# Shaping a nanobody against a stress-induced morphogen

Our target is a stress-induced morphogen from Gammaproteobacteria, or possibly one domain of it. The site spans a helical surface, the neighboring strands and nearby loops. Every structure and binding effect here is computed, not measured.

Here is the target: MTKQQRLIDSLTAAFSPSHLQVANESHMHNVPPGSESHFKVQMVSEKFSGKRPVQQHQMVYAALGSLMQEIHALALHTWAPEQWAGEQAAASPQCLGGSK

And here is our starting nanobody: QGQLVESGGGLVQPGGSLRLSCADAGDYLLAYSMAWYRQAPGKERELVARINFFGITGYADFVKGRFTISRDNAKSTLYLQMNSLKPEDTAMYYCARSDTIGWDYDSFDYWGQGTRVTVSA

Backbone model:
Amino acid sequence: MTKQQRLIDSLTAAFSPSHLQVANESHMHNVPPGSESHFKVQMVSEKFSGKRPVQQHQMVYAALGSLMQEIHALALHTWAPEQWAGEQAAASPQCLGGSK
Amino acid sequence: QGQLVESGGGLVQPGGSLRLSCADAGDYLLAYSMAWYRQAPGKERELVARINFFGITGYADFVKGRFTISRDNAKSTLYLQMNSLKPEDTAMYYCARSDTIGWDYDSFDYWGQGTRVTVSA
């Protein structure tokens, strides 16, 4: 089972998300082909309602358990449904840098 | 996404103290890795201190225990407590934020406009 599928399964089980996108972004880094080191997660869940962003991220970290130790980085974006209804995630800045 | 705004800079005598603050209306300061950088005139921007999502801190060697990075959970504010200030600490100080959670990753994509610290000889 790939790490990408393990992420999807763990997050689905823990949060019953109404929206979940998990992308392997490792190819954007200098790593071997087929690597599973860098991921982007966008997720909407009712379990995030009334939670500050830090609390939402703490819940995700806890749900991932040992899998969090097997990856290098997680670009993480979480919303409660009420936050999602008024907003759409913008394209993330590139992981290797941004405008200065 | 919020805007980072630094404050607390000013003019201080050598040996003095200042506390810099960084605010973000979007409430993301605790949700990601944060850092303080500085840039003196004619010098490259350099890391001063960082704190990751897990609360693990790191400091540049020149800090030598004089500065402390922290976050206030209730106020969603990042701080840099600067003690025993020296003339060589004179610089523009910047707050920076990543969009990742992870170990020891230094990619910072969001920056404030800075607050000036002047330590007069």
């Amino acid at each position: 089972m790939t790490k990408q599928q393990r992420l999807i399964d763990s997050l689905t089980a823990a949060f019953s998300p109404s929206h979940l996108q998990v992308a392997n972004e490792s190819h954007m880094h200098n790593v071997p082909p087929g690597s599973e080191s860098h991921f982007k997660v966008q997720m909407v869940s009712e379990k995030f309602s009334g939670k500050r962003p830090v609390q939402q991220h703490q819940m995700v970290y806890a749900a991932l358990g040992s899998l969090m130790q097997e990856i290098h980085a997680l670009a993480l974006h979480t919303w409660a449904p009420e936050q999602w209804a008024g907003e759409q995630a913008a394209a993330s800045p590139q992981c290797l840098g941004g405008s200065k | 996404q919020g805007q980072l705004v630094e404050s607390g800079g000013g003019l201080v005598q050598p040996g003095g103290s200042l506390r810099l603050s960084c605010a973000d209306a979007g409430d993301y300061l605790l949700a990601y890795s944060m850092a303080w950088y500085r840039q003196a005139p004619g010098k490259e921007r350099e890391l001063v201190a960082r704190i990751n999502f897990f609360g693990i801190t790191g400091y540049a060697d020149f800090v030598k225990g004089r500065f402390t990075i922290s976050r206030d959970n209730a106020k969603s504010t990042l701080y840099l407590q600067m003690n025993s200030l020296k003339p060589e600490d004179t610089a523009m100080y910047y707050c920076a934020r990543s969009d990742t959670i992870g170990w020891d990753y230094d990619s910072f994509d969001y920056w404030g406009q800075g607050t000036r610290v002047t330590v007069s000889a």

We number each chain sequentially, without an antibody scheme. The binder's CDR1 and CDR2 loops cover the target from R52 to Y61, while CDR3 meets target M68, Q69 and the strand around L74. Every mutation is in the binder, and each trial builds on the running best.

## Trial 1

Binder F54 rests on target Y61, and binder W103 on target Q69. Consider F54->I/W103->N, which greatly worsens predicted binding. No reliable pose emerges. Losing aromatic surface may matter, but we can't separate the two mutations.

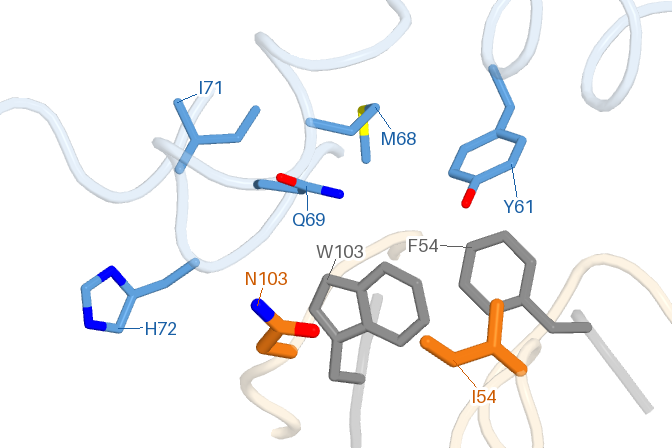
F54->I/W103->N near target Y61 and Q69, with old side chains gray, new ones orange and target residues blue. Only one of the repeated predictions is pictured each time, with dashes for its possible hydrogen bonds; some don't hold up in repeat predictions, and the text doesn't count them.

## Trial 2

T100->Y/W103->V replaces a threonine lying against target L74 and A75, and the tryptophan on target Q69. Within the binding region, this pair has a roughly neutral predicted influence, so we leave it behind. Y100 hydrogen-bonds to target E25 and H29, and V103 meets target H72. Apparently the tryptophan is replaceable, though gains and losses may cancel.

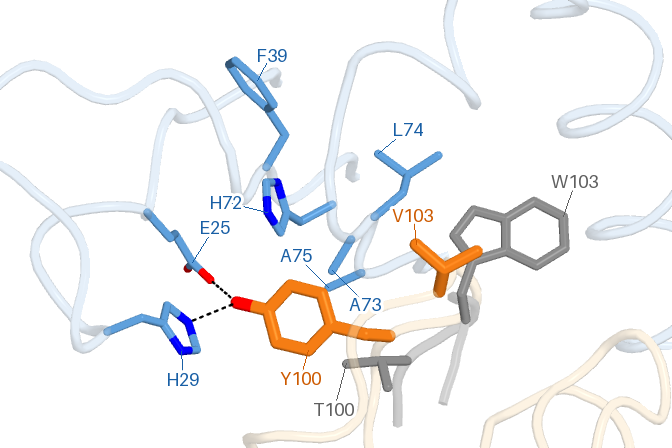
T100->Y/W103->V with target E25, H29, H72 and L74.

## Trial 3

Binder Y32 touches target H57 and hydrogen-bonds to the target's L76 backbone. Binder D99 grazes that strand, and binder Y105 has no steady partner. Y32->H/D99->V/Y105->I is predicted to be very unfavorable, with no dependable pose. Perhaps the shorter histidine cannot make tyrosine's hydrogen bond.

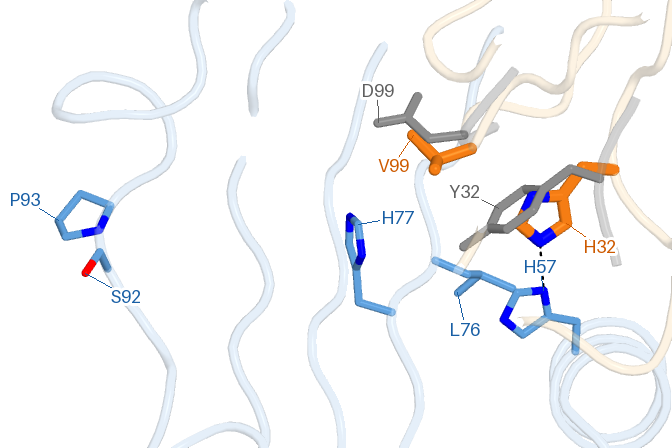
Y32->H/D99->V beside target H57, L76 and H77.

## Trial 4

D27->K/D99->N changes two aspartates, the first salt-bridged to target R52, the second skimming the strand. According to the structural model, binding decreases sharply, and the pose is uncertain. Lysine could repel that arginine, although D99->N may contribute too.

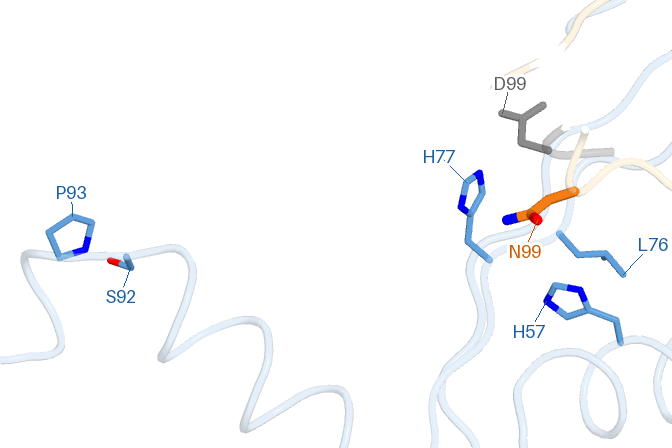
D99->N near target L76 and H77.

## Trial 5

Binder D27 and W103 engage target R52 and Q69 respectively, while binder D109 makes no lasting contact. Consider D27->Y/W103->L/D109->A, which makes computed binding far worse. We get no convincing complex, and the missing salt bridge is one plausible cause.

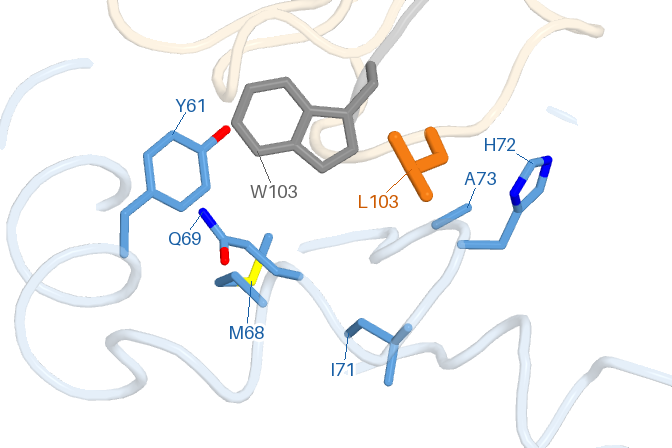
W103->L with target M68, Q69 and H72.

## Trial 6

F54->P/W103->S removes the aromatic rings that meet target Y61 and Q69. In this binding region, the pair strongly disfavors modelled binding. Without a trustworthy pose, we can only suggest that it gives up packing with nothing to compensate.

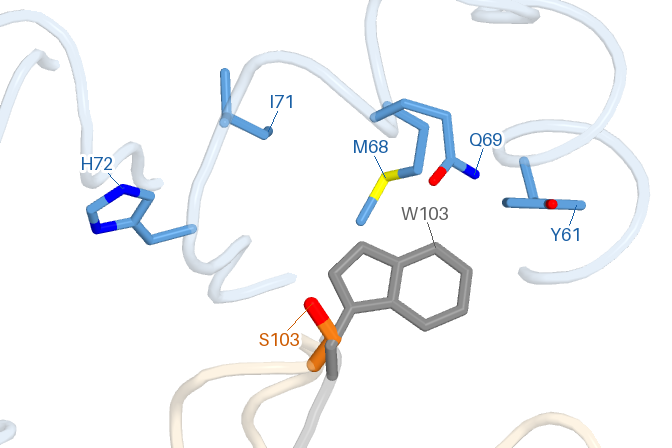
W103->S, laid onto the earlier design's pose, near target M68 and Q69.

## Trial 7

Binder F53 lies against target H57 and Q58, binder T100 against the strand, and binder W103 against target Q69. F53->K/T100->I/W103->H is highly unfavorable for predicted binding. The nanobody finds no clear placement, possibly because charged lysine poorly replaces a ring on the helix.

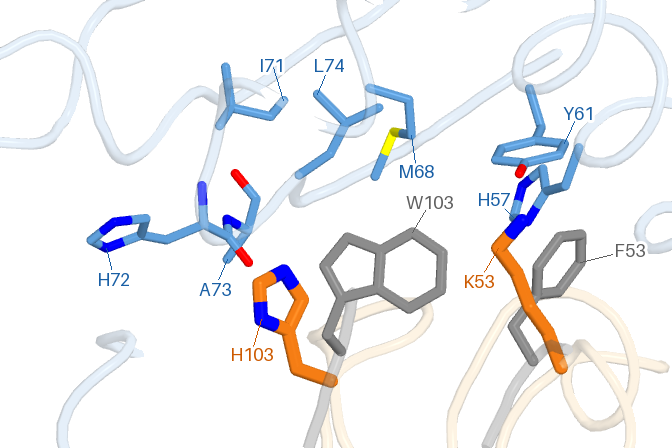
F53->K/W103->H, overlaid on the earlier pose, with target H57, Y61 and H72.

## Trial 8

D27->F/L30->G alters the CDR1 residues touching target R52 and V54. According to the model, binding falls steeply, leaving no credible pose. Phenylalanine cannot form a salt bridge, and glycine may loosen the loop.

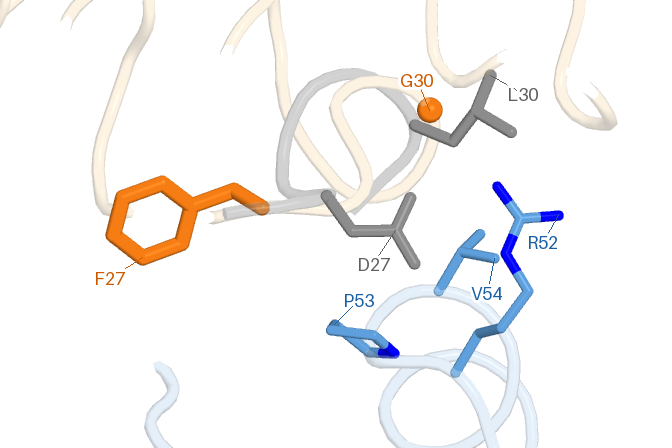
D27->F/L30->G, placed on the earlier pose, beside target R52, P53 and V54.

## Trial 9

Binder A31 nestles against target P53, V54 and H57. Binder I101 touches target M68, L74 and L76, pairing backbones with L74. Consider A31->N/I101->F, which is expected to weaken binding greatly. No pose is convincing, and either larger side chain might crowd a close fit.

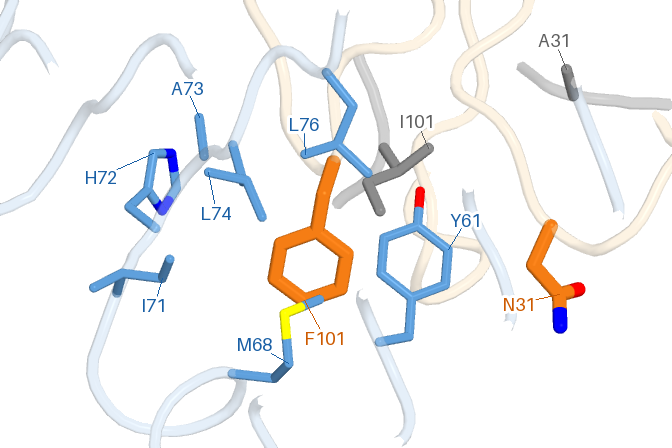
A31->N/I101->F with target M68, L74 and L76.

## Trial 10

Binder G102 only brushes target M68 and H72, and binder S107 has no stable contact. G102->I/S107->P within CDR3 has little influence on predicted binding, and isn't kept. I102 packs against target M68, I71, H72 and A73, binder I101 gains target H57, and P107 remains unengaged. Proline might offset the added packing by constraining the loop.

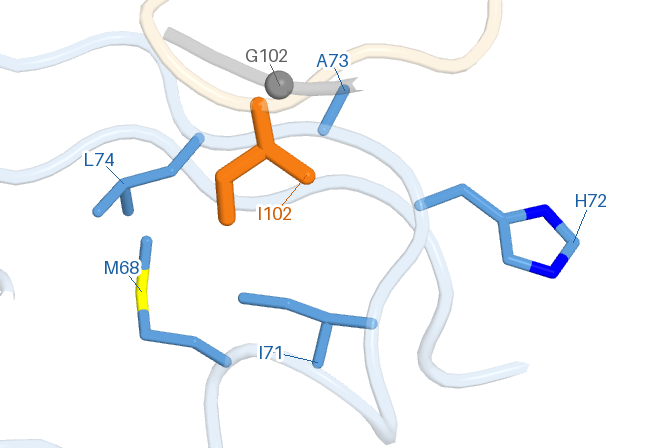
G102->I among target M68, I71, H72 and A73.

## Trial 11

Binder F54 leans on target Y61, whereas binder Y105 lacks a regular partner. F54->Y/Y105->R is very unfavorable in the prediction. No reliable pose results, and the original contacts don't explain so large a loss.

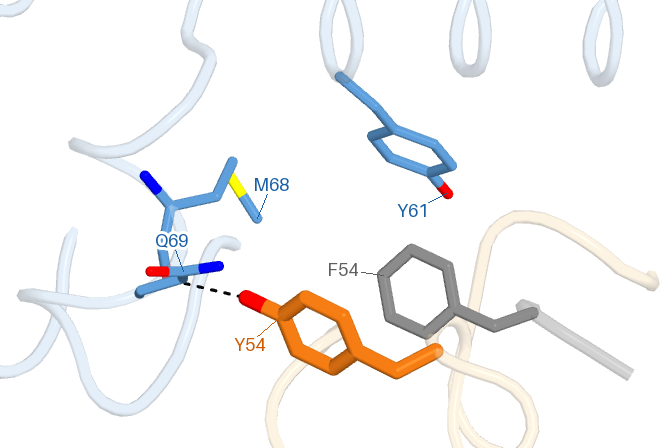
F54->Y near target Y61, M68 and Q69.

## Trial 12

L30->T/D99->G shortens the leucine on target V54 and removes a side chain skirting the strand. The model has binding dropping sharply, with the placement unresolved. Reduced packing or a floppier CDR3 could be responsible.

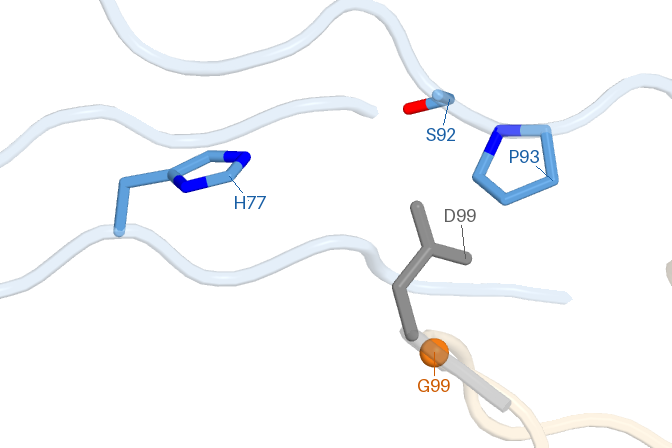
D99->G beside target H77, S92 and P93.

## Trial 13

Binder A31 and F53 both touch the helix at target H57, while binder Y110 has no consistent contact. Consider A31->Q/F53->I/Y110->F, which leaves predicted binding much worse. The complex is poorly defined. Glutamine may be too large, or isoleucine a poor substitute for a flat ring.

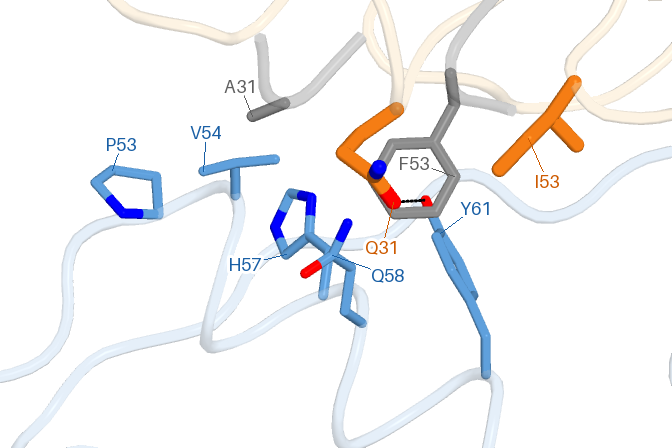
A31->Q/F53->I with target P53, V54, H57 and Q58.

## Trial 14

M34->T/D109->W changes two residues that make no steady contact with the target. Within the binding loops, this pair favors predicted binding and becomes the running best. Neither new residue holds a contact either, so contacts don't explain the gain. An effect on loop shape is possible.

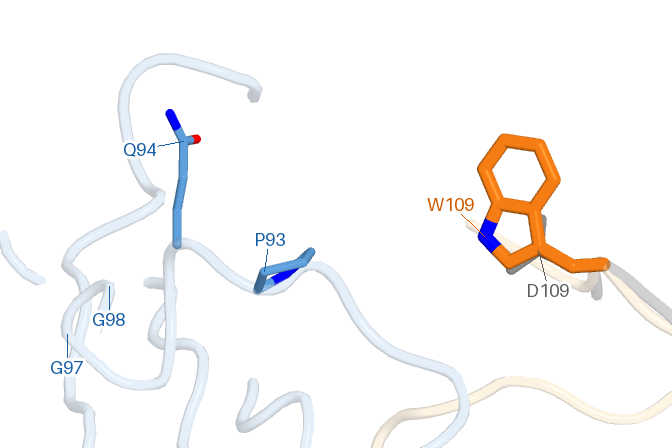
D109->W with target P93, Q94, G97 and G98.

## Trial 15

Binder L30 now just grazes target V54, while binder F53 still covers target H57 and Q58. L30->T/F53->T is strongly unfavorable for computed binding. T30 still grazes its partner, T53 hydrogen-bonds to target Y61, and binder I101 also reaches that tyrosine. These additions probably cannot replace the aromatic packing, though neither mutation is tested alone.

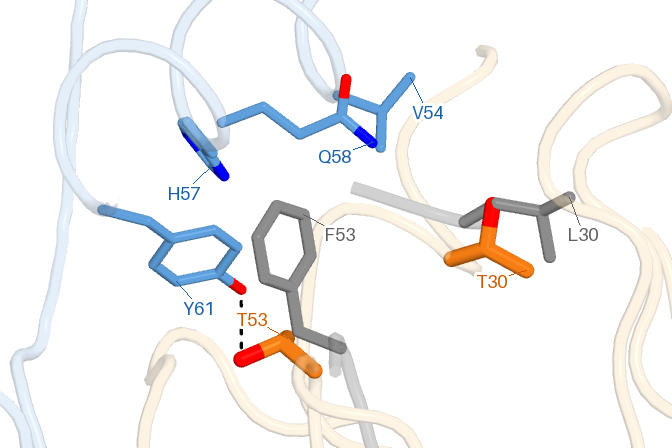
L30->T/F53->T near target V54, H57, Q58 and Y61.

## Trial 16

Binder F54 now contacts target Y61 and M68, and binder G102 lightly touches target M68 and H72 through L74. According to the structural model, F54->P/G102->I increases binding, and we carry both forward.

P54 keeps target Y61, while I102 settles against target M68 and I71 through L74. Binder F53 gains target V54, and binder W103 loses its hold on target M68, Q69 and H72. Isoleucine plausibly fills space that glycine leaves empty. Yet we've seen each mutation bring no gain in other company, so context seems to matter.

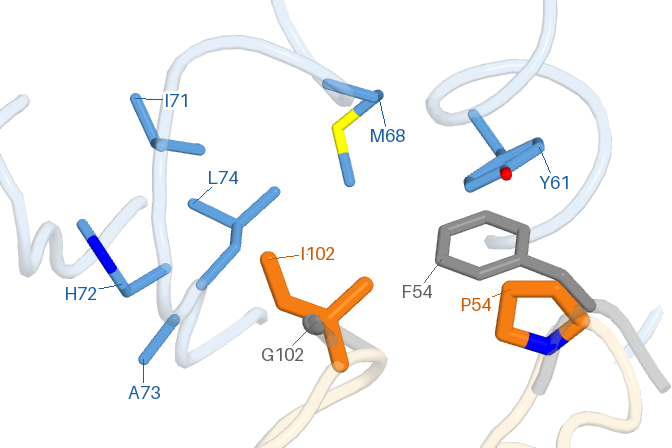
F54->P/G102->I with target Y61, M68 and I71 through L74.

## Trial 17

Binder T100 sits on target L74 and A75, binder W103 now scarcely reaches target H72 and A73, and binder S107 is unengaged. Consider T100->R/W103->S/S107->D, which improves predicted binding and gives us a new running best.

The new residues touch much what the old ones do, but their neighbors change. Binder I102 trades packing on target I71 and L74 for a backbone hydrogen bond with L74. Binder D104 gains hydrogen bonds to target H38 and the H72 backbone. Perhaps shedding the bulky tryptophan lets CDR3 align along the strand, though any of the three could contribute.

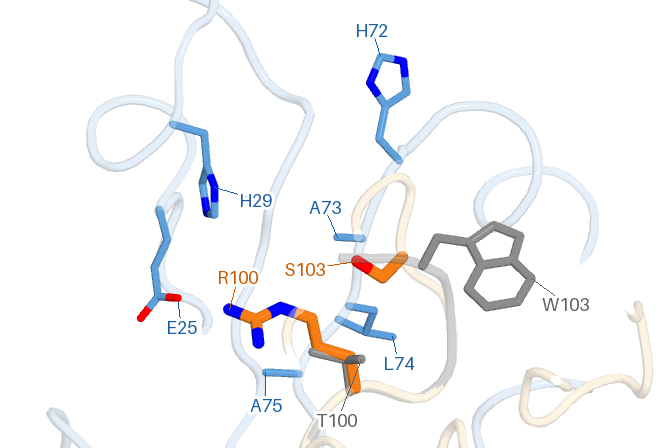
T100->R/W103->S beside target H72 through A75.

## Trial 18

Binder S103 skims target H72 and A73. Binder D104 hydrogen-bonds to target H38 and H72, also packing and pairing backbones with the latter. S103->T/D104->N in this region disfavors modelled binding, so we discard it.

T103 remains marginal and N104 retains only the backbone bond, although binder S76 gains a hydrogen bond to target R52. A carboxylate probably suits those histidines better than a neutral amide.

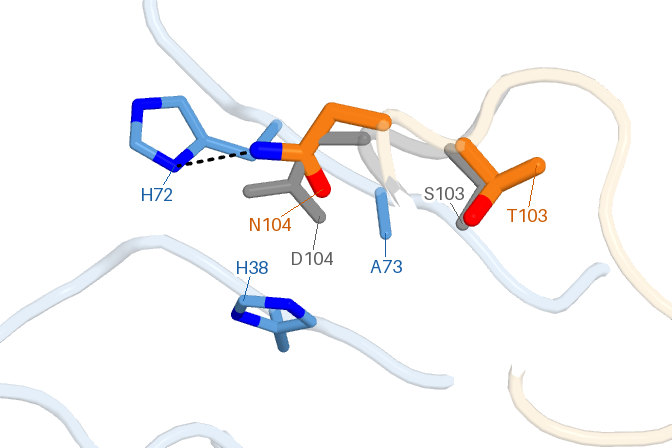
S103->T/D104->N with target H38, H72 and A73.

## Trial 19

Binder D99 now pairs backbones with target L76 and rests on target H77, while binder S103 stays peripheral. D99->I/S103->R is predicted to be highly unfavorable. No dependable pose remains. A branched hydrophobe or a long cation might disrupt the loop's fit to the strand.

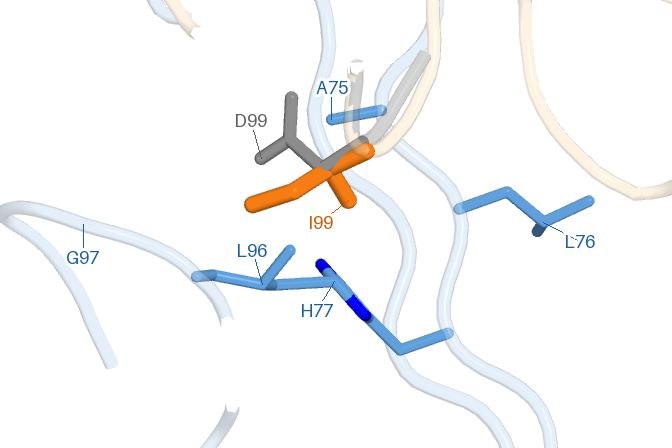
D99->I, superimposed on the earlier pose, near target A75, L76 and H77.

## What this target wants

Our overall best comes from trial 17. It carries M34->T/F54->P/T100->R/G102->I/W103->S/S107->D/D109->W, with a confidently modelled interface and far better predicted binding than the start.

Here is its sequence: QGQLVESGGGLVQPGGSLRLSCADAGDYLLAYSTAWYRQAPGKERELVARINFPGITGYADFVKGRFTISRDNAKSTLYLQMNSLKPEDTAMYYCARSDRIISDYDDFWYWGQGTRVTVSA

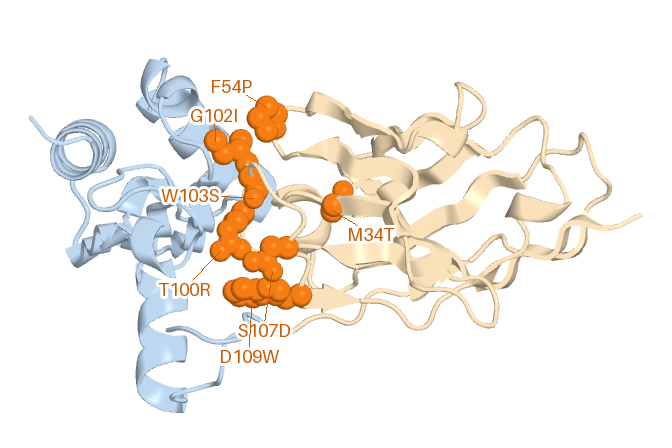
The final complex, with the target pale blue, the binder pale orange and mutated side chains as orange spheres.

On the helical side, the predictions favor acidic binder D27 opposite target R52, small binder A31 against the helix, and aromatic binder Y32 and F53 around target H57. At binder position 54, proline can suffice against target Y61.

Along the strand, they favor backbone pairing: binder D99 with target L76, binder I101 and I102 with target L74, and binder D104 with target H72. The two isoleucines supply hydrophobic packing against target M68, and an acid at binder position 104 suits target H38 and H72. Binder position 103 can be small in this setting.

The predictions disfavor designs that replace binder D27, D99 or D104, enlarge A31, or remove the ring of F53. Extra contacts alone don't guarantee a gain. And because every trial combines mutations, each of these preferences remains an inference.